# Fitting a minibinder to a RelE/ParE family toxin

A phenylalanine sits on a helix of this target, with leucine and isoleucine on one side and acidic residues on the other. The target is a type II toxin-antitoxin system RelE/ParE family toxin from an unclassified Ottowia, possibly one domain of it. All structures and outcomes here are computed, not measured.

Target sequence: MNSYRVSLAPEAQDDLERLFDFALDAGDEAFAHRVIDTLETAFQLLRTLPYSCRKAANGALGPLWRELVIPVGSTGYVALFRIVPPEHVQILALRHQRESDYR

Starting binder, 67 residues: MLLLRPILRRERARRAIRRGERRIRNGQPSAGGLSIPELDAQEEALDEEARQAEREYDAQVAAERAQ

Folding the sequences together gives this model.
């Protein structure tokens, strides 16, 4: 059974705090903590099935760069990650789905 | 299992430390009244905590792979 080590790069750790603060401002403390729990649960997929996630940038970065889409109600989050063989997944960025719409 | 709350807590604590250092550089007290050496000591403690958490997580992953 393959079990990938999952880590958050420093930029993704900064993103986690920013997303918590956005969730706190948009709702309340209970909602913001529920977002954290949702992300933790979603990241479990990366321990076993990271190749099941869509390729980042429509494949322009190659097959090791992937995105995990994490639905939450009518919106969601996206985690950009890189698969580092043989058994490591590095989460590089986290964003709110609507956050990227400004580009 | 990768736990996000300890990561979040440490990141928030780091930002508070950096804010306190900036205030002191600007002639203002930090929010808790801590000196630069005390803020540096807090940051080192957070760094050691992060290293320990990483070691514990690595041990969990190694144990899972052995099963």
């Amino acid at each position: 059974m393959n079990s990938y080590r999952v880590s958050l790069a420093p930029e993704a750790q900064d993103d986690l705090e920013r997303l918590f603060d956005f969730a706190l401002d948009a709702g309340d403390e209970a909602f913001a903590h529920r977002v954290i729990d949702t992300l933790e649960t979603a990241f479990q997929l990366l321990r076993t099935l990271p190749y099941s996630c869509r390729k980042a940038a429509n494949g322009a970065l190659g097959p090791l760069w992937r995105e995990l889409v994490i639905p939450v109600g009518s919106t969601g989050y996206v985690a950009l990650f890189r698969i580092v063989p043989p058994e490591h997944v590095q989460i590089l960025a986290l964003r709110h789905q609507r956050e990227s719409d400004y580009r | 299992m990768l736990l996000l709350r300890p990561i979040l807590r440490r990141e928030r604590a780091r930002r508070a430390i950096r804010r306190g250092e900036r205030r002191i550089r600007n002639g203002q007290p930090s929010a808790g009244g801590l000196s630069i050496p005390e803020l540096d000591a807090q940051e080192e403690a957070l760094d050691e905590e992060a290293r320990q958490a990483e070691r514990e997580y690595d041990a969990q992953v190694a144990a899972e792979r052995a099963q």

The binder's first helix lies across that phenylalanine, F20, while its second meets the target's strands. Each variant is compared with the parent, the best design so far.

## Helix 1 and the N-terminal loop

Binder R12 rests on target E17 and F20 and forms a salt bridge with D21. What does R12K do?

Prediction: The variant is about level with the parent and is set aside. Lysine keeps those contacts and adds a bridge to E17, so either long, positive side chain seems to serve.

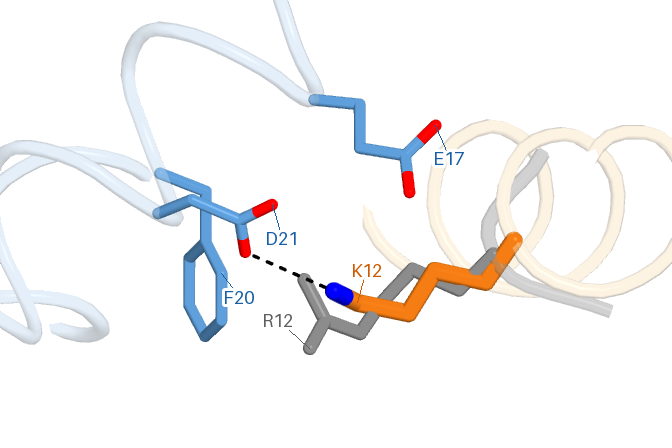
R12K beside target E17, F20 and D21, with the old side chain gray, the new one orange and target residues blue. Only one of the repeated predictions is pictured each time, with dashes for its possible hydrogen bonds; the text follows the consensus of the predictions, so the two can differ.

Binder L3, in the loop, only grazes target E40. How does L3K fare?

Prediction: It comes out ahead and becomes the parent. Lysine also just brushes E40, while binder R5 trades hydrogen bonds to target H33 for packing. Longer-range attraction to the acidic surface may explain the gain.

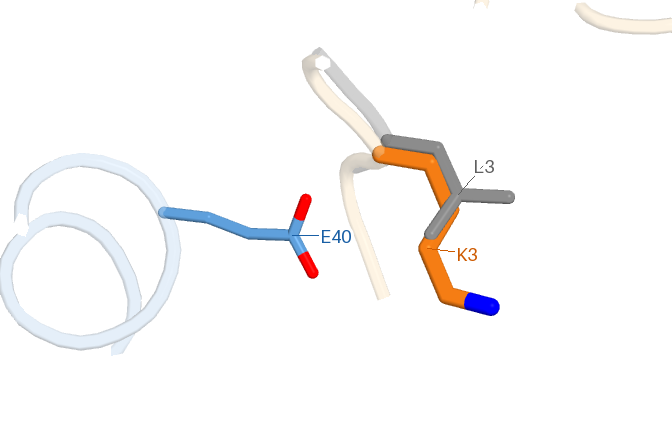
L3K near target E40.

Binder R5 leans on target H33 and pairs with D37. What follows from R5H?

Prediction: The modelled interface holds steady, and R5 stays. Histidine packs against H33 and I36 and hydrogen-bonds to D37, perhaps offsetting the lost salt bridge.

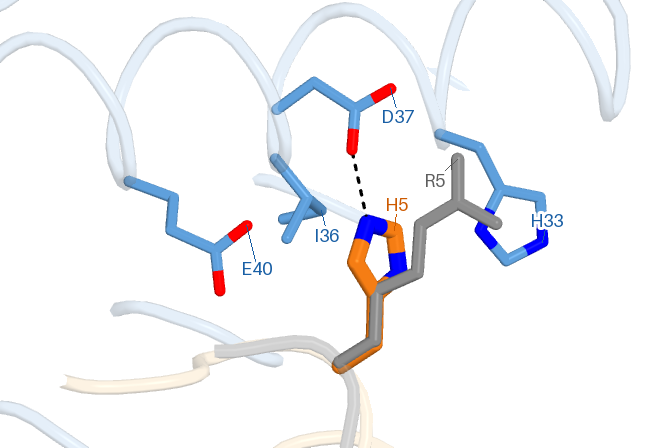
R5H among target H33, I36, D37 and E40.

## The hydrophobic patch and its acidic edge

Binder L8 touches target L16, E17, F20 and I36, while binder E11 lies on Q13, near the like charges of D14 and E17. What happens with L8V and E11L together?

Prediction: The modelled interface improves greatly, and both swaps are carried forward. V8 keeps the three hydrophobic partners, L11 covers Q13 and E17, and binder I7 shifts from Q13 to target L8. Relief of charge repulsion and a neater fit are both plausible, but the swaps cannot be credited separately.

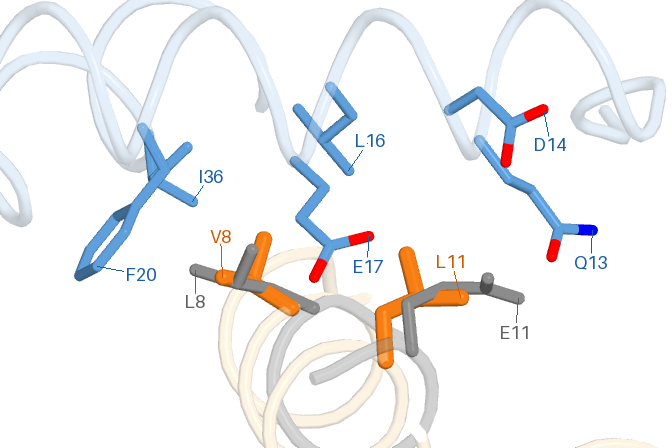
L8V and E11L facing target Q13, D14, L16, E17, F20 and I36.

Binder M1 lies against target E40 and Q44, and binder V8 against L16, F20 and I36. What comes of M1Y with V8M?

Prediction: This variant comes out far behind and is dropped. Y1 moves to target Q44 and R47, and M8 exchanges I36 for E17. Methionine may fit the patch poorly, though the tyrosine could equally be responsible.

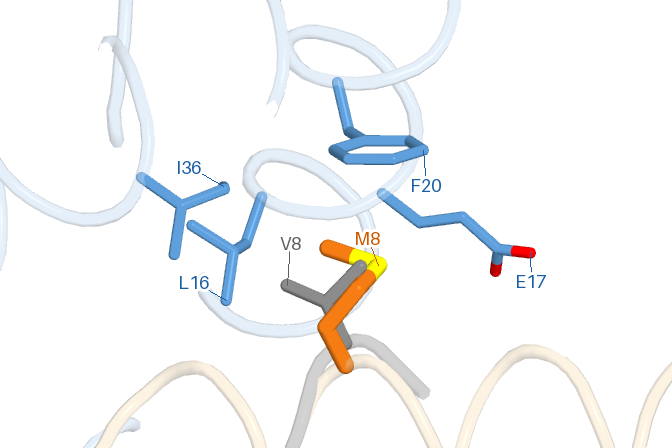
V8M with target L16, E17, F20 and I36.

Binder L11 covers target Q13 and E17, and binder R15 bridges to E17 and D21. How do L11E and R15Q compare?

Prediction: The modelled interface deteriorates sharply, so the parent stands. E11 puts a negative charge near D14, and Q15 offers only a hydrogen bond to E17. Together they probably spoil the charge match with this edge.

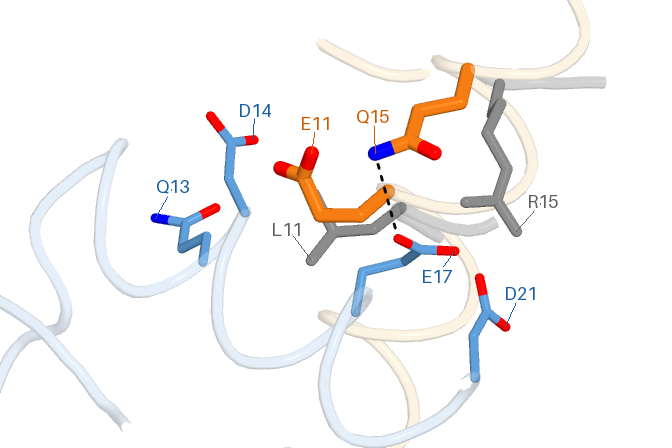
L11E and R15Q opposite target Q13, D14, E17 and D21.

## Helix 2 and the tail

Binder D47, in helix 2, has no lasting contact with the target. What is the effect of D47R?

Prediction: It falls far behind and is discarded. The variant has no reliably predicted binding pose, so contacts cannot explain the loss. The swap might disturb the binder's own fold.

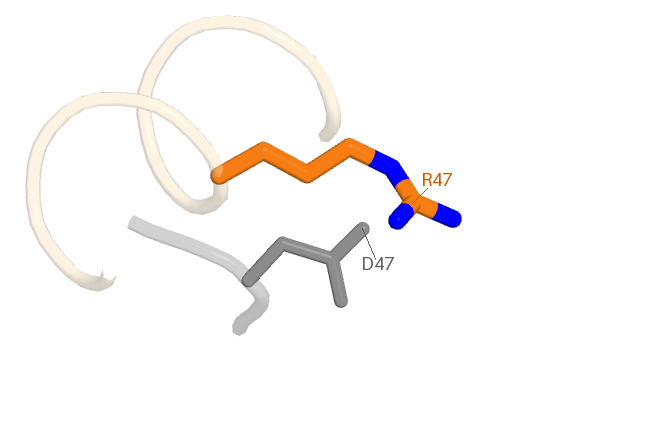
D47R laid onto the parent's pose, with no target residue close enough to draw.

Binder Q67, at the tail, also lacks a steady partner. What about Q67L?

Prediction: The modelled interface is essentially unchanged, and Q67 remains. Leucine finds no partner either, as might be expected away from the site.

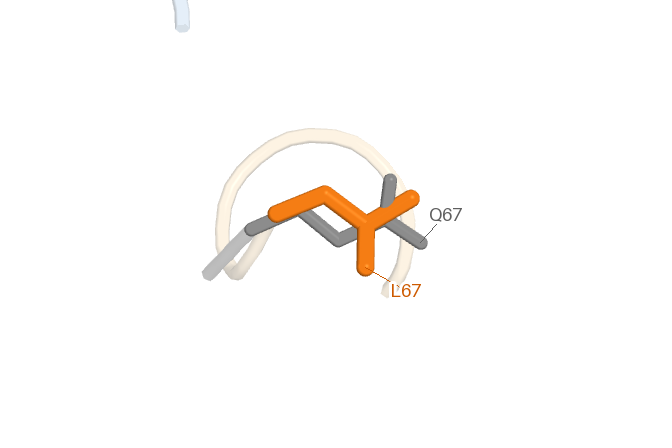
Q67L, with no target residue close enough to draw.

## Around the rim

Binder R15 packs against target E17 and pairs with both E17 and D21. What does R15Q do alone?

Prediction: It comes out behind, and arginine is retained. Glutamine scarcely reaches E17, and the lost salt bridges are the likely cost. The drop is smaller than with L11E included, suggesting that an acid at binder position 11 adds its own penalty.

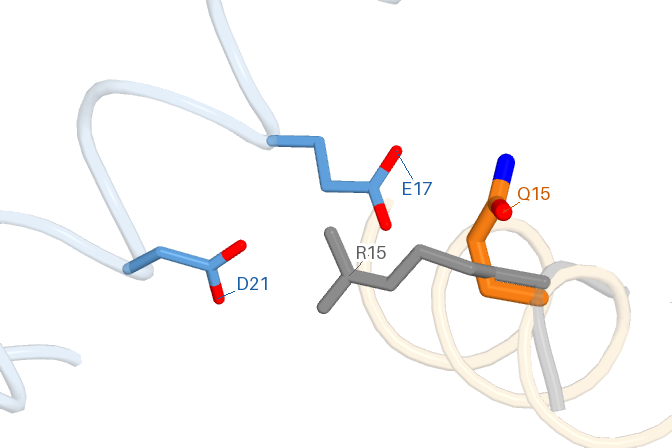
R15Q near target E17 and D21.

Binder K3 makes only glancing contact with target E40. Where does K3V land?

Prediction: The modelled interface deteriorates, so K3 stays. Valine grazes E40 too. With both leucine and valine trailing lysine, charge or solvent exposure seems to matter more here than packing.

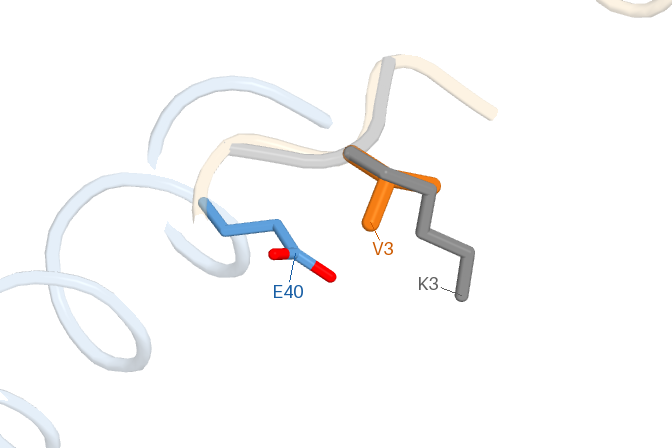
K3V near target E40.

Binder L11 sits against target Q13 and E17. What changes with L11R?

Prediction: Variant and parent come out roughly even, and L11 is kept. Arginine packs along Q13, D14 and E17 and forms salt bridges with both acids. The cost of stripping water from these charges may cancel their attraction.

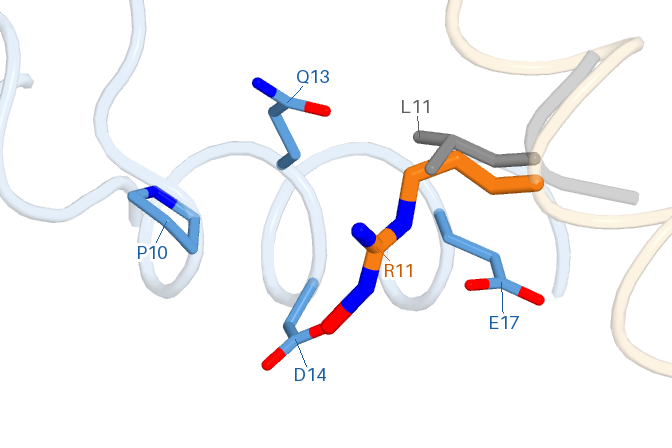
L11R beside target P10, Q13, D14 and E17.

Binder R65 hydrogen-bonds to the backbone of target S3 and E87, and also packs and forms a salt bridge with E87. How does R65Y do?

Prediction: The variant ends up behind and is not adopted. Tyrosine still touches and hydrogen-bonds to E87, but loses the salt bridge and the link to S3. Arginine's charge and multiple hydrogen-bond donors probably suit this spot better.

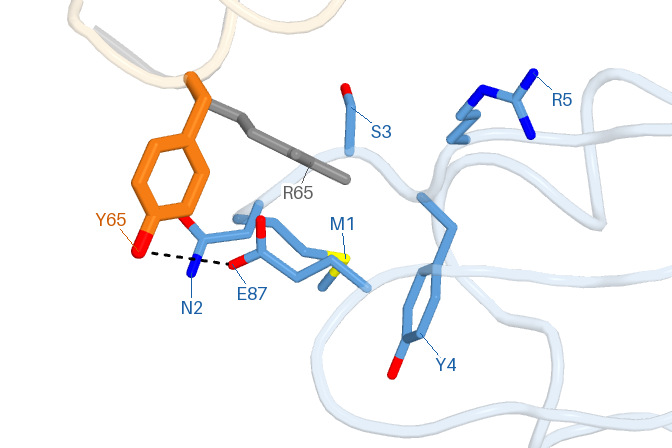
R65Y near target S3, Y4, R5 and E87.

Binder R12 spans target E17 and F20 and pairs with D21. What results from R12Y?

Prediction: The modelled interface neither gains nor loses much, so R12 remains. Tyrosine covers E17, F20 and L24 and hydrogen-bonds to D21. Like arginine and lysine, it offers a greasy surface with a polar tip, which may be what counts.

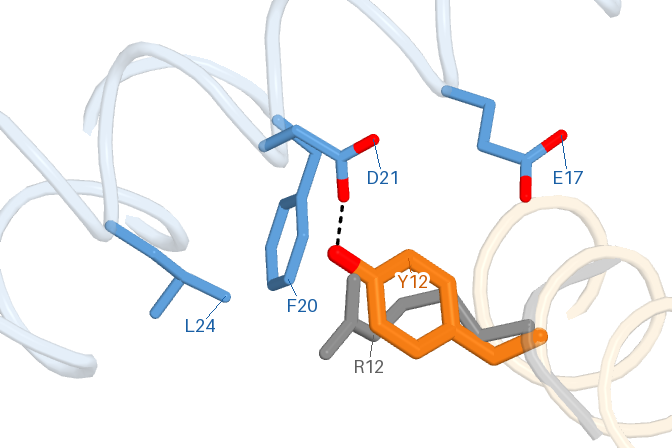
R12Y against target E17, F20, D21 and L24.

Binder E21, in helix 1, makes no steady contact with the target. What does E21R bring?

Prediction: The modelled interface improves, making this the parent. R21 has no steady partner either, so direct contacts do not explain the gain. A more positive helix may complement the acidic face from a distance.

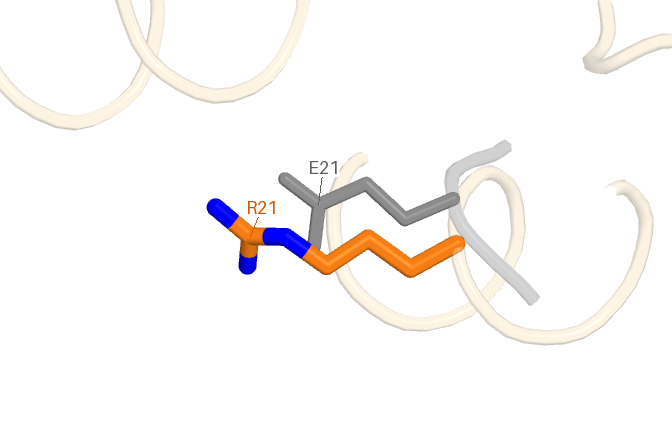
E21R, with no target residue close enough to draw.

## Beneath helix 1

Binder M1 touches target E40 and Q44, while binder V8 nestles among L16, F20 and I36. How does M1Y with V8W turn out?

Prediction: It comes out well behind, by a large margin, and neither swap is kept. Y1 touches only target R47, and W8 lies on F20 and H33, giving up L16 and I36. Tryptophan may be too bulky, but both variants that enlarge V8 also carry M1Y, so the cause stays uncertain.

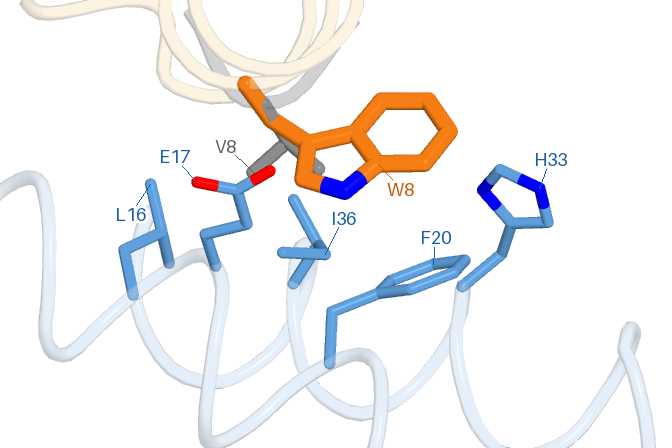
V8W among target L16, E17, F20, H33 and I36.

Binder L4 packs against target L16, L39, E40 and F43, with a backbone hydrogen bond to E40, and binder R5 meets H33 and D37. What do L4I and R5H do together?

Prediction: The modelled interface deteriorates greatly, and the parent is retained. I4 keeps the backbone bond but trades L39 for I36, while H5 hydrogen-bonds to H33 and D37 and packs on H33 and I36. Since R5H alone is neutral in an earlier parent, suspicion falls on isoleucine's branched shape, though L4I is never tested alone.

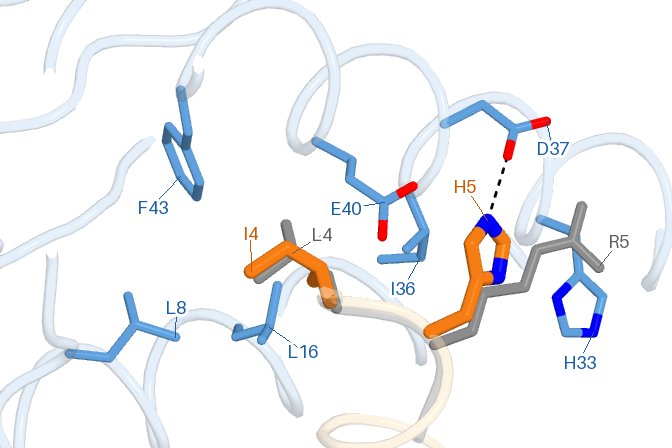
L4I and R5H with target L8, L16, H33, I36, D37, E40 and F43.

## What this target wants

The best design carries L3K, L8V, E11L and E21R. It comes out far ahead of the start in the prediction, with a confidently modelled interface.

Final sequence: MLKLRPIVRRLRARRAIRRGRRRIRNGQPSAGGLSIPELDAQEEALDEEARQAEREYDAQVAAERAQ

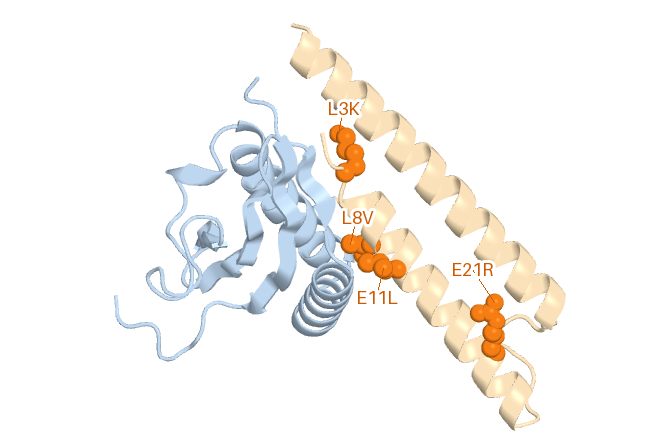
The final complex, with the target pale blue, the binder pale orange and side chains that differ from the start as orange spheres.

The predictions favor a hydrophobic center, with binder L4 against target L16, L39 and F43, and a compact V8 against L16, F20 and I36. Around it, they favor arginine at binder 15 for target E17 and D21, and at binder 65 for S3 and E87. Binder E54 and D58, both untested, pair with target R5.

Other positions are more flexible. Binder 11 accepts leucine or arginine, 12 accepts arginine, lysine or tyrosine, and 5 accepts arginine or, in an earlier parent, histidine. Positive residues at binder 3 and 21 are favored despite little or no contact.

The predictions argue against an acid at binder 11, glutamine at 15, tyrosine at 65 and a greasy residue at 3. They also disfavor enlarging V8 alongside M1Y, and L4I alongside R5H. Added positive charge is not favored everywhere, as D47R shows.